The target is a YdhG-like domain-containing protein from Arcanobacterium.

Target sequence: MRIGPACSFGKPITVQQFLRRLPHTIASDATELAHIFREVTGHEPIMWGPAIVGYGETKPGVKPDCLCDGLEVGFAVRPNRIFLYLRRYTSYYEEFATRLGNVHCGRTCISFASLADVDRAVLRELLAFAWHE

Starting binder: SPYEIPLSEEGVRAFLERFKREAEEAKKRGNAQEVYRWFAEIYLSNLVRLDEVGDMELYDLARKLFREKARELLN

Backbone model:
Amino acid sequence: MRIGPACSFGKPITVQQFLRRLPHTIASDATELAHIFREVTGHEPIMWGPAIVGYGETKPGVKPDCLCDGLEVGFAVRPNRIFLYLRRYTSYYEEFATRLGNVHCGRTCISFASLADVDRAVLRELLAFAWHE
Amino acid sequence: SPYEIPLSEEGVRAFLERFKREAEEAKKRGNAQEVYRWFAEIYLSNLVRLDEVGDMELYDLARKLFREKARELLN
Repeated sequence: MRIGPACSFGKPITVQQFLRRLPHTIASDATELAHIFREVTGHEPIMWGPAIVGYGETKPGVKPDCLCDGLEVGFAVRPNRIFLYLRRYTSYYEEFATRLGNVHCGRTCISFASLADVDRAVLRELLAFAWHE
Repeated sequence: SPYEIPLSEEGVRAFLERFKREAEEAKKRGNAQEVYRWFAEIYLSNLVRLDEVGDMELYDLARKLFREKARELLN
């Protein structure tokens, strides 16, 4: 963990290590989601901090409409919810969100309690759309 | 969590002043990219939390300030 006084850096854990450390029920969803993201993006993921699985990398300010400098797309795993990090405000993805299932649309992230609440085909469409922006 | 900052205008501005200070030190040491990466991890971790609060002005402030400082660091 890279926590400490200014500029102190530790080696980040791998995505596999992160997934193995999750509670069993969330680990299954997060593992399947990581596979879906990998399939859509063609990239291997890396960890961004303790709970964010990110795909791709962007330079600051290159894409003024992108919310998430650093990673291109990804997801965060919280104890009871998974949050999708997409490139734009969630209103940009409204058509997909209305078909996605039992999800919550905040301003910046779409989230869900379980991948069982999510239409996988719509999810793949959304991720492909977000990735190729 | 060491990745969580106070979700207020004061907390966001304090985070970004810390980022600016540490970034200037990192340029001297030649590790600006890793300092950027660490602050990006903090920023991204708090983006979900800002979303839950629903304060749109705080969103816009955090995003604007983080992007400005990141550009300064890497240029």

All structures and binding outcomes here are computed predictions, not measurements.

## Trial 1: A40K and S45Q

In the binder's second helix, A40 rests on target W48, and S45 grazes target P50, I52 and Y85. Would binding suffer with A40K and S45Q?

Result: Yes, predicted binding suffers, so the starting design remains the template, the best design so far. K40 still meets target W48, but the binder shifts, perhaps to fit the longer side chains.

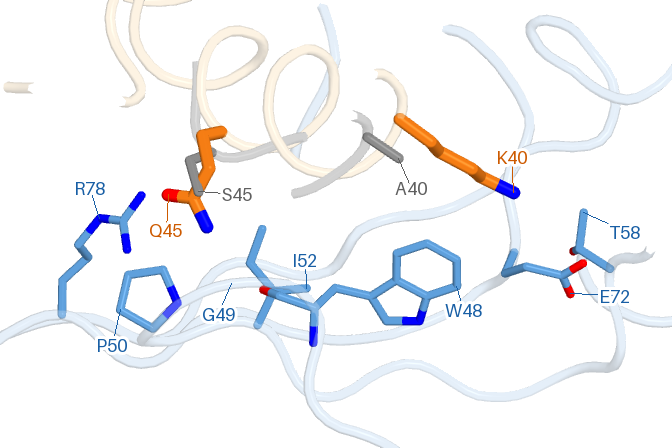
A40K and S45Q near target W48, P50 and I52, with old side chains gray, new ones orange and target residues blue. In every panel, a dashed line is a polar contact in that particular model; some don't hold up in repeat predictions, and the text doesn't count them.

## Trial 2: V35A and D51L

On helix 2, V35 has no steady target contact, while D51 hydrogen-bonds to target R107 and T108. Would the binder bind better or worse after V35A and D51L?

Result: Worse, by prediction. L51 touches target T108, but its side chain cannot form hydrogen bonds, a likely cost.

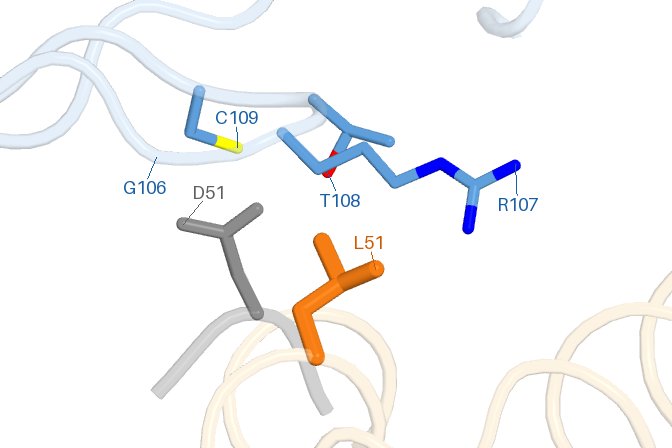
D51L beside target R107 and T108.

## Trial 3: R63F and F66N

On helix 3, R63 hydrogen-bonds to the target backbone at P64 and C66, and F66 brushes target D69. Are R63F and F66N tolerated?

Result: Yes, predicted affinity is about the same, and the template stays. F63 loses the bonds but keeps arginine's contact with target L67, which may suffice.

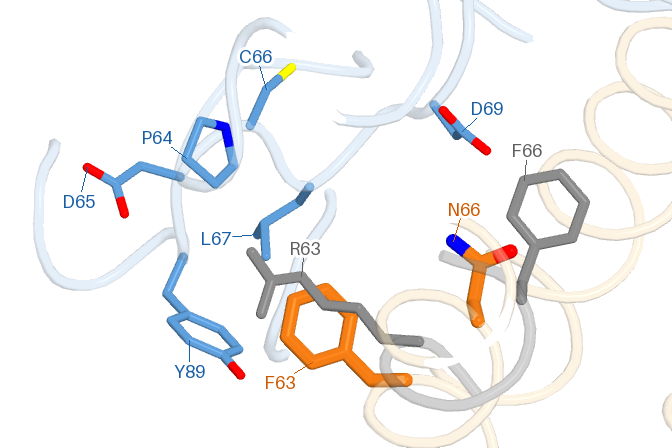
R63F and F66N near target P64, C66, L67 and D69.

## Trial 4: L47S and R63M

L47 on helix 2 lies against target Y85 and T108, while binder R63 reaches target P64, C66 and L67. Would you expect L47S and R63M to help?

Result: No, they should hinder engagement. S47 only skims its neighbours and M63 has no steady partner, so lost packing may be responsible.

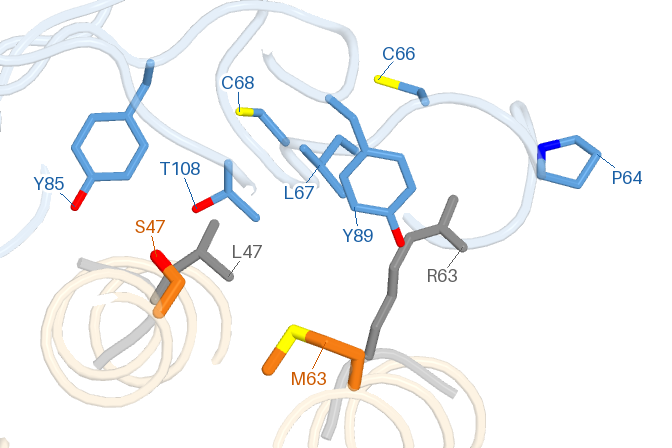
L47S and R63M with target L67, Y85 and T108.

## Trial 5: E52W and L74F

E52 on helix 2 forms a salt bridge with target R78 and touches F83; L74 on helix 3 rests on target P60. Would E52W with L74F make a stronger or weaker candidate?

Result: Stronger, the prediction suggests, and this becomes the template. In a shifted pose, W52 spreads its broad ring against target R81, F83 and H104, while F74 only grazes target P60. Either change could be responsible.

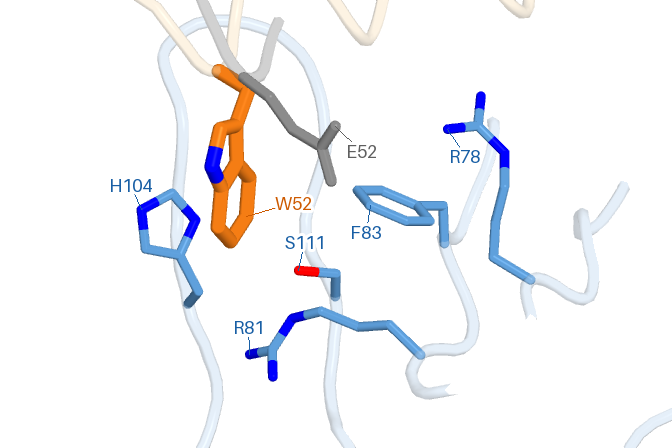
E52W among target R78, R81, F83 and H104.

## Trial 6: E25R

E25 on helix 1 makes no lasting target contact. If E25R reversed its charge, would binding suffer?

Result: No, it is predicted to hold steady, and the template is kept. R25 also lacks a partner, probably why the charge matters little.

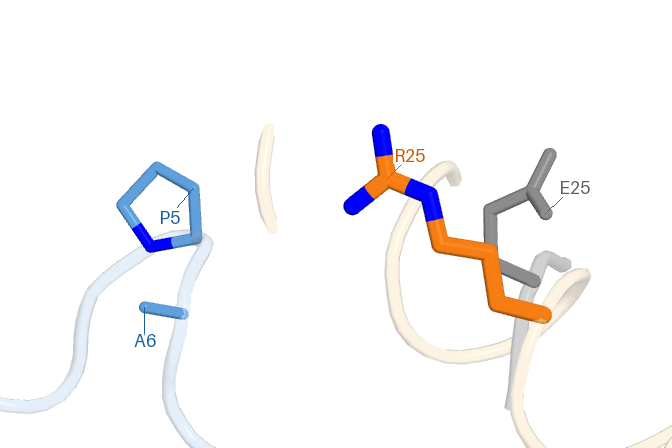
E25R with target P5 and A6.

## Trial 7: E22Q and F74L

E22 on helix 1 touches target I3, and binder F74 skims target P60. Is binding better or worse after E22Q and F74L?

Result: Worse, as modelled. Q22 hardly reaches target I3, L74 settles back on target P60, and the pose moves. Together with trial 5, this hints that F74 is useful, though its contacts don't explain why.

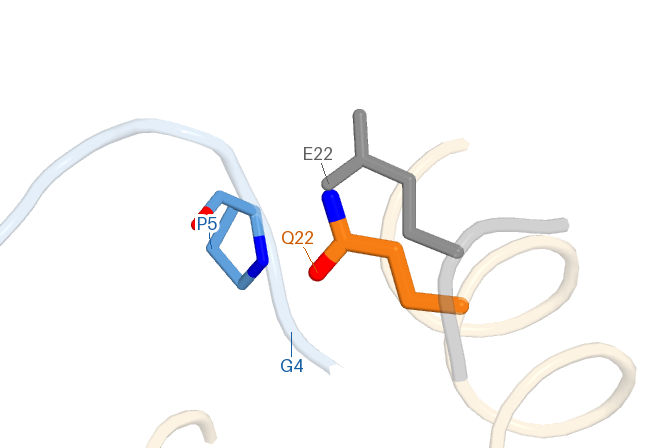
E22Q near target G4 and P5, with the old binder laid onto the new pose.

## Trial 8: N31E and F39Y

On helix 2, N31 brushes target F9, and F39 has no stable contact. Can the binder take N31E and F39Y without losing affinity?

Result: Yes, predicted affinity even improves, and both enter the template. The pose shifts, E31 lightly touches target K11, and Y39 hydrogen-bonds to the backbone of target C7. Tyrosine's added hydroxyl is a plausible, though unisolated, cause.

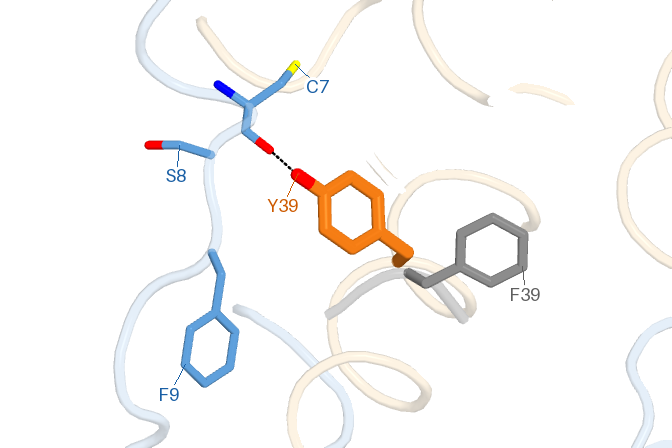
F39Y beside target C7, S8 and F9.

## Trial 9: Y39L and L44H

Binder Y39 bonds to target C7, while L44, midway along helix 2, nestles among target I52, L67, C68 and Y85. Should Y39L and L44H help engagement?

Result: No, they are expected to hinder it. L39 loses the bond, and H44 meets target D69, L71 and Y85 in an altered pose. Both the missing hydroxyl and a polar ring in a greasy site may hurt.

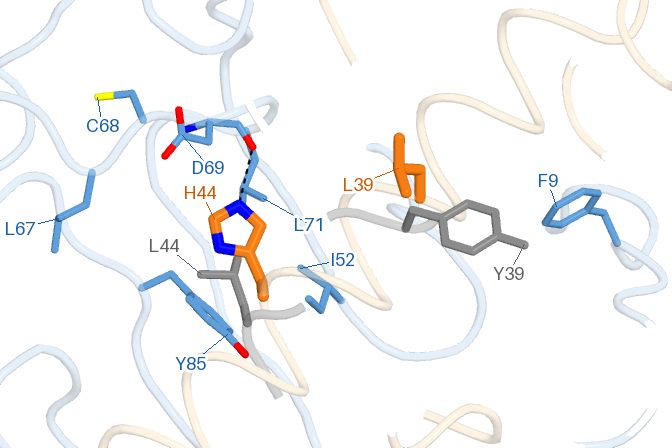
Y39L and L44H with target F9, I52, D69 and Y85.

## Trial 10: Y36M and I42V

On helix 2, Y36 contacts target W48 and P60 and bonds to the backbone of D69; binder I42 grazes target C7. Is the Y36M, I42V variant stronger or weaker?

Result: Neither; predicted binding seems equivalent, and the template stands. M36 lies against target W48, E57 and P60, and V42 has no steady contact. As the pose shifts, binder Y39 bonds to target D69, possibly compensating.

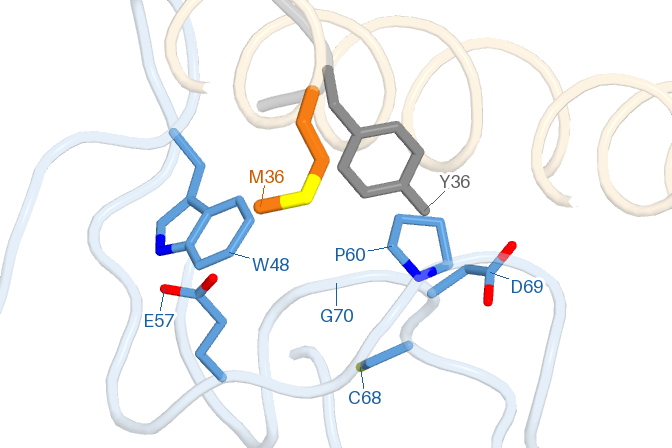
Y36M among target W48, E57, P60 and D69.

## Trial 11: Y36I and L44V

Binder Y36 touches target W48, P60 and D69, and binder L44 touches target I52, L67, C68 and Y85. Would binding suffer with Y36I and L44V?

Result: Yes, predicted binding suffers greatly. The binder moves, with I36 keeping only target P60, and V44 only target I52 and Y85. These shorter, beta-branched side chains probably cannot fill the same space.

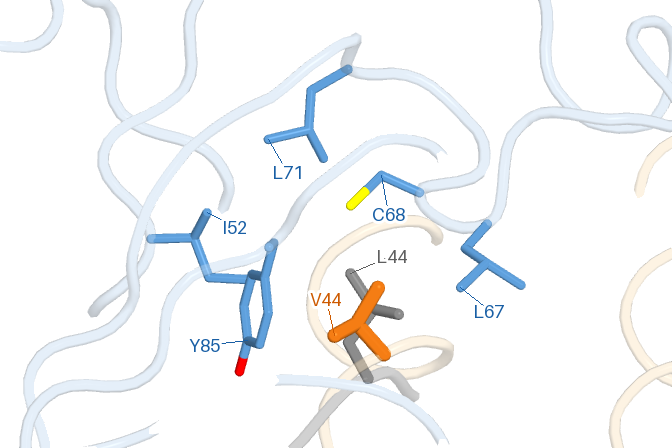
L44V among target I52, L67, C68 and Y85.

## Trial 12: E41G

E41 on helix 2 presses against target W48, G49, P50 and I52. Would the binder do better or worse after E41G?

Result: Better, by prediction, and G41 joins the template. Glycine scarcely touches the target, but binder R37 gains a backbone-to-backbone hydrogen bond with target G49. Removing the side chain may let the helix sit closer.

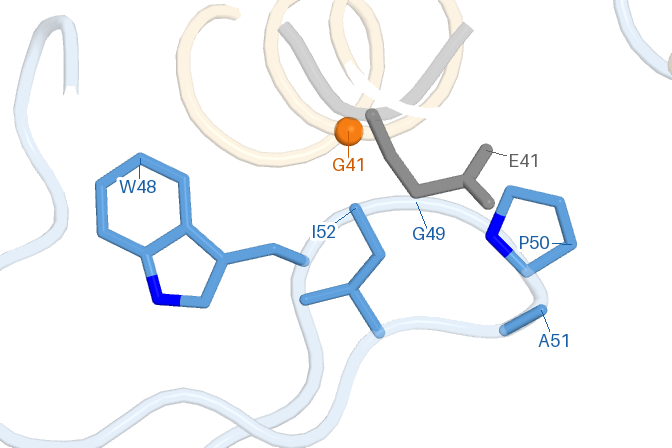
E41G facing target W48, G49, P50 and I52.

## Trial 13: R37Y and A40D

On helix 2, R37 lies along target I46 and W48 and forms a salt bridge with E57; binder A40 also meets W48. Are R37Y and A40D tolerated?

Result: No, predicted affinity falls sharply. Y37 keeps its neighbours but trades the salt bridge for a hydrogen bond, and D40 puts a charge against target W48. Both may cost, and trial 1 also fits a preference for a small, uncharged residue 40.

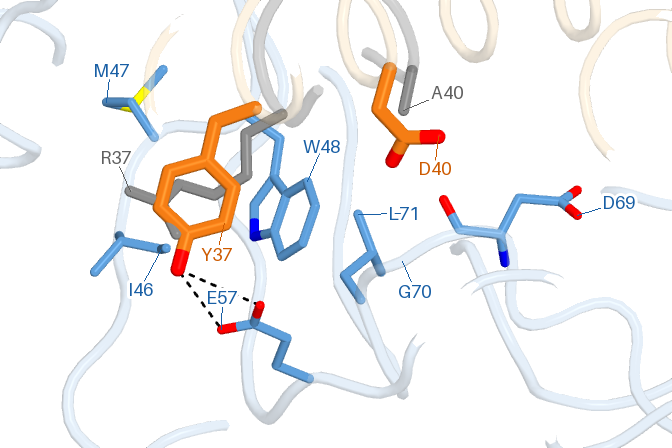
R37Y and A40D near target I46, W48 and E57.

## Trial 14: R37K and G41L

Binder R37 engages target I46, W48, G49 and E57, while binder G41 just brushes target W48, G49 and I52. Would you expect R37K and G41L to help?

Result: No, modelled engagement is far worse. K37 keeps the salt bridge but loses target I46 and the G49 backbone bond, while L41 meets target F9 and G49. Leucine's bulk plausibly pushes the helix out of place.

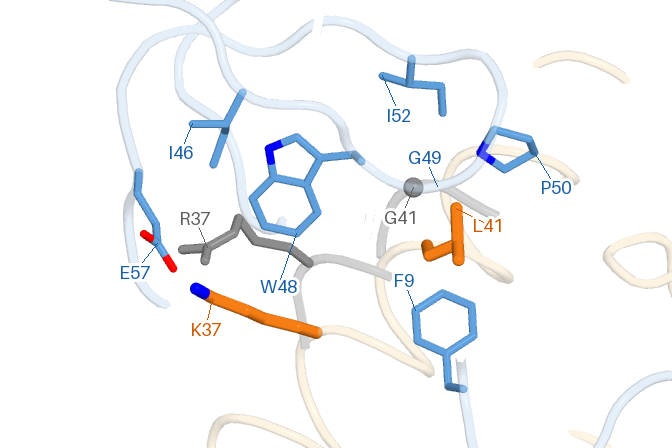
R37K and G41L with target F9, I46, G49 and E57.

## Trial 15: W52E and M56F

Binder W52 covers target R81, F83 and H104, and M56 on helix 3 touches target R107. Do W52E and M56F make a stronger or weaker candidate?

Result: Neither; predicted binding is similar, so the template is unchanged. E52 regains its salt bridge to target R78, and F56 stays on target R107. Either residue may suit position 52, or F56 may offset a loss.

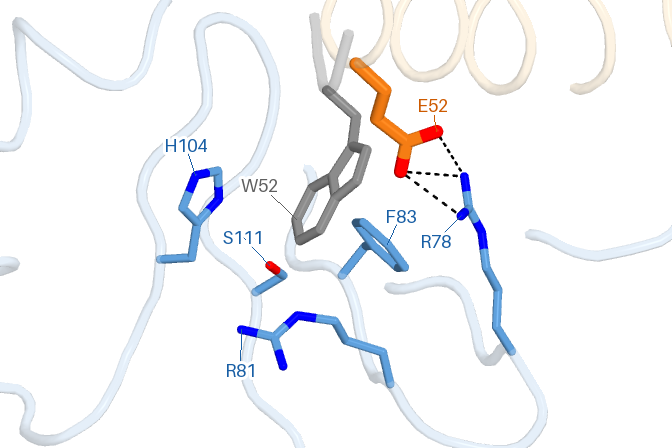
W52E among target R78, R81, F83 and H104.

## Trial 16: A26L and R49L

A26 on helix 1 grazes target F9, and R49 on helix 2 sits near the similarly charged target R78. Would A26L and R49L harm binding?

Result: Yes, predicted binding drops. L26 rests on target F9 and L49 on target R78, with the like-charge pairing gone, so the contacts don't explain the loss.

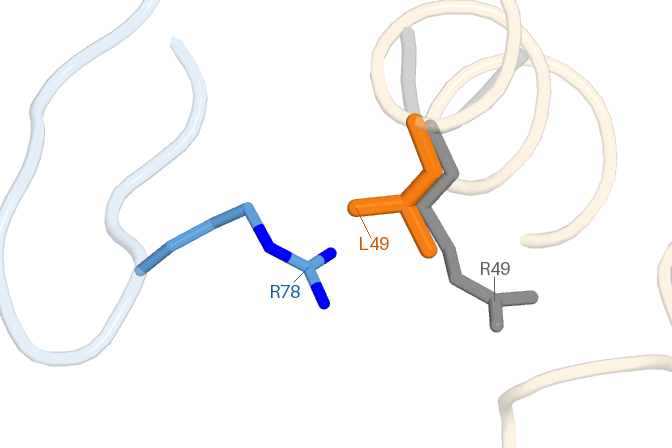
R49L beside target R78.

## Trial 17: W38I

W38 on helix 2 bonds to the backbone of target S8 and touches target F9, G49 and P50. Is binding better or worse after W38I?

Result: Neither; it is expected to be similar, and the template keeps W38. I38 contacts target C7 instead, while binder Y3 and R18 pick up target F9, perhaps making up the difference.

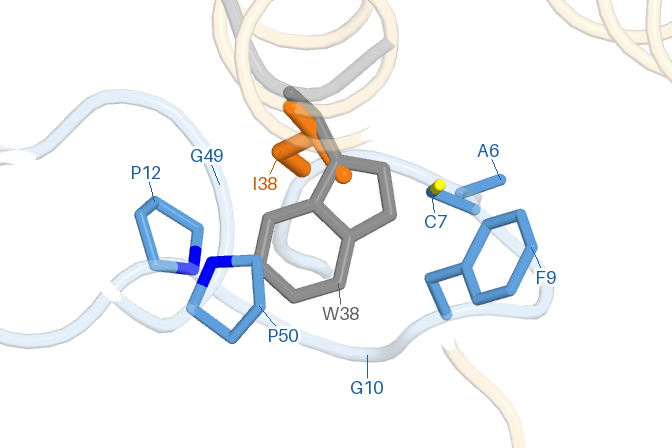
W38I near target C7, F9, G49 and P50.

## The best design

The best design carries N31E, F39Y, E41G, E52W and L74F. Its predicted binding is far better than the start's, and its interface is modelled with confidence.

Final binder: SPYEIPLSEEGVRAFLERFKREAEEAKKRGEAQEVYRWYAGIYLSNLVRLDWVGDMELYDLARKLFREKARELFN

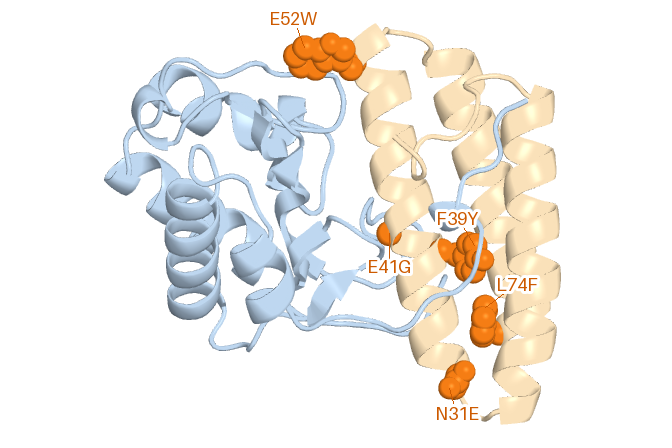
The final complex, with the target pale blue, the binder pale orange and side chains that differ from the start as orange spheres.

## What this target wants

The predictions favor a binder whose second helix fits closely against target W48 and G49, with glycine at 41 and alanine at 40. They also favor R37 reaching target E57, Y39 bonding to the target backbone at C7 and F9, leucines at 44 and 47 near target Y85, and D51 bonding to target R107 and T108. Apart from G41, these preferences are inferred from paired changes.

Binder positions 25, 38 and 63 appear more forgiving, and 36 accepts methionine in the pairing tried. W52 and F74 help as a pair, though W52 seems replaceable. The predictions argue against charge at 40, bulk at 41, shorter or polar side chains at 44 and 47, and giving up the polar contacts at 37, 39 and 51.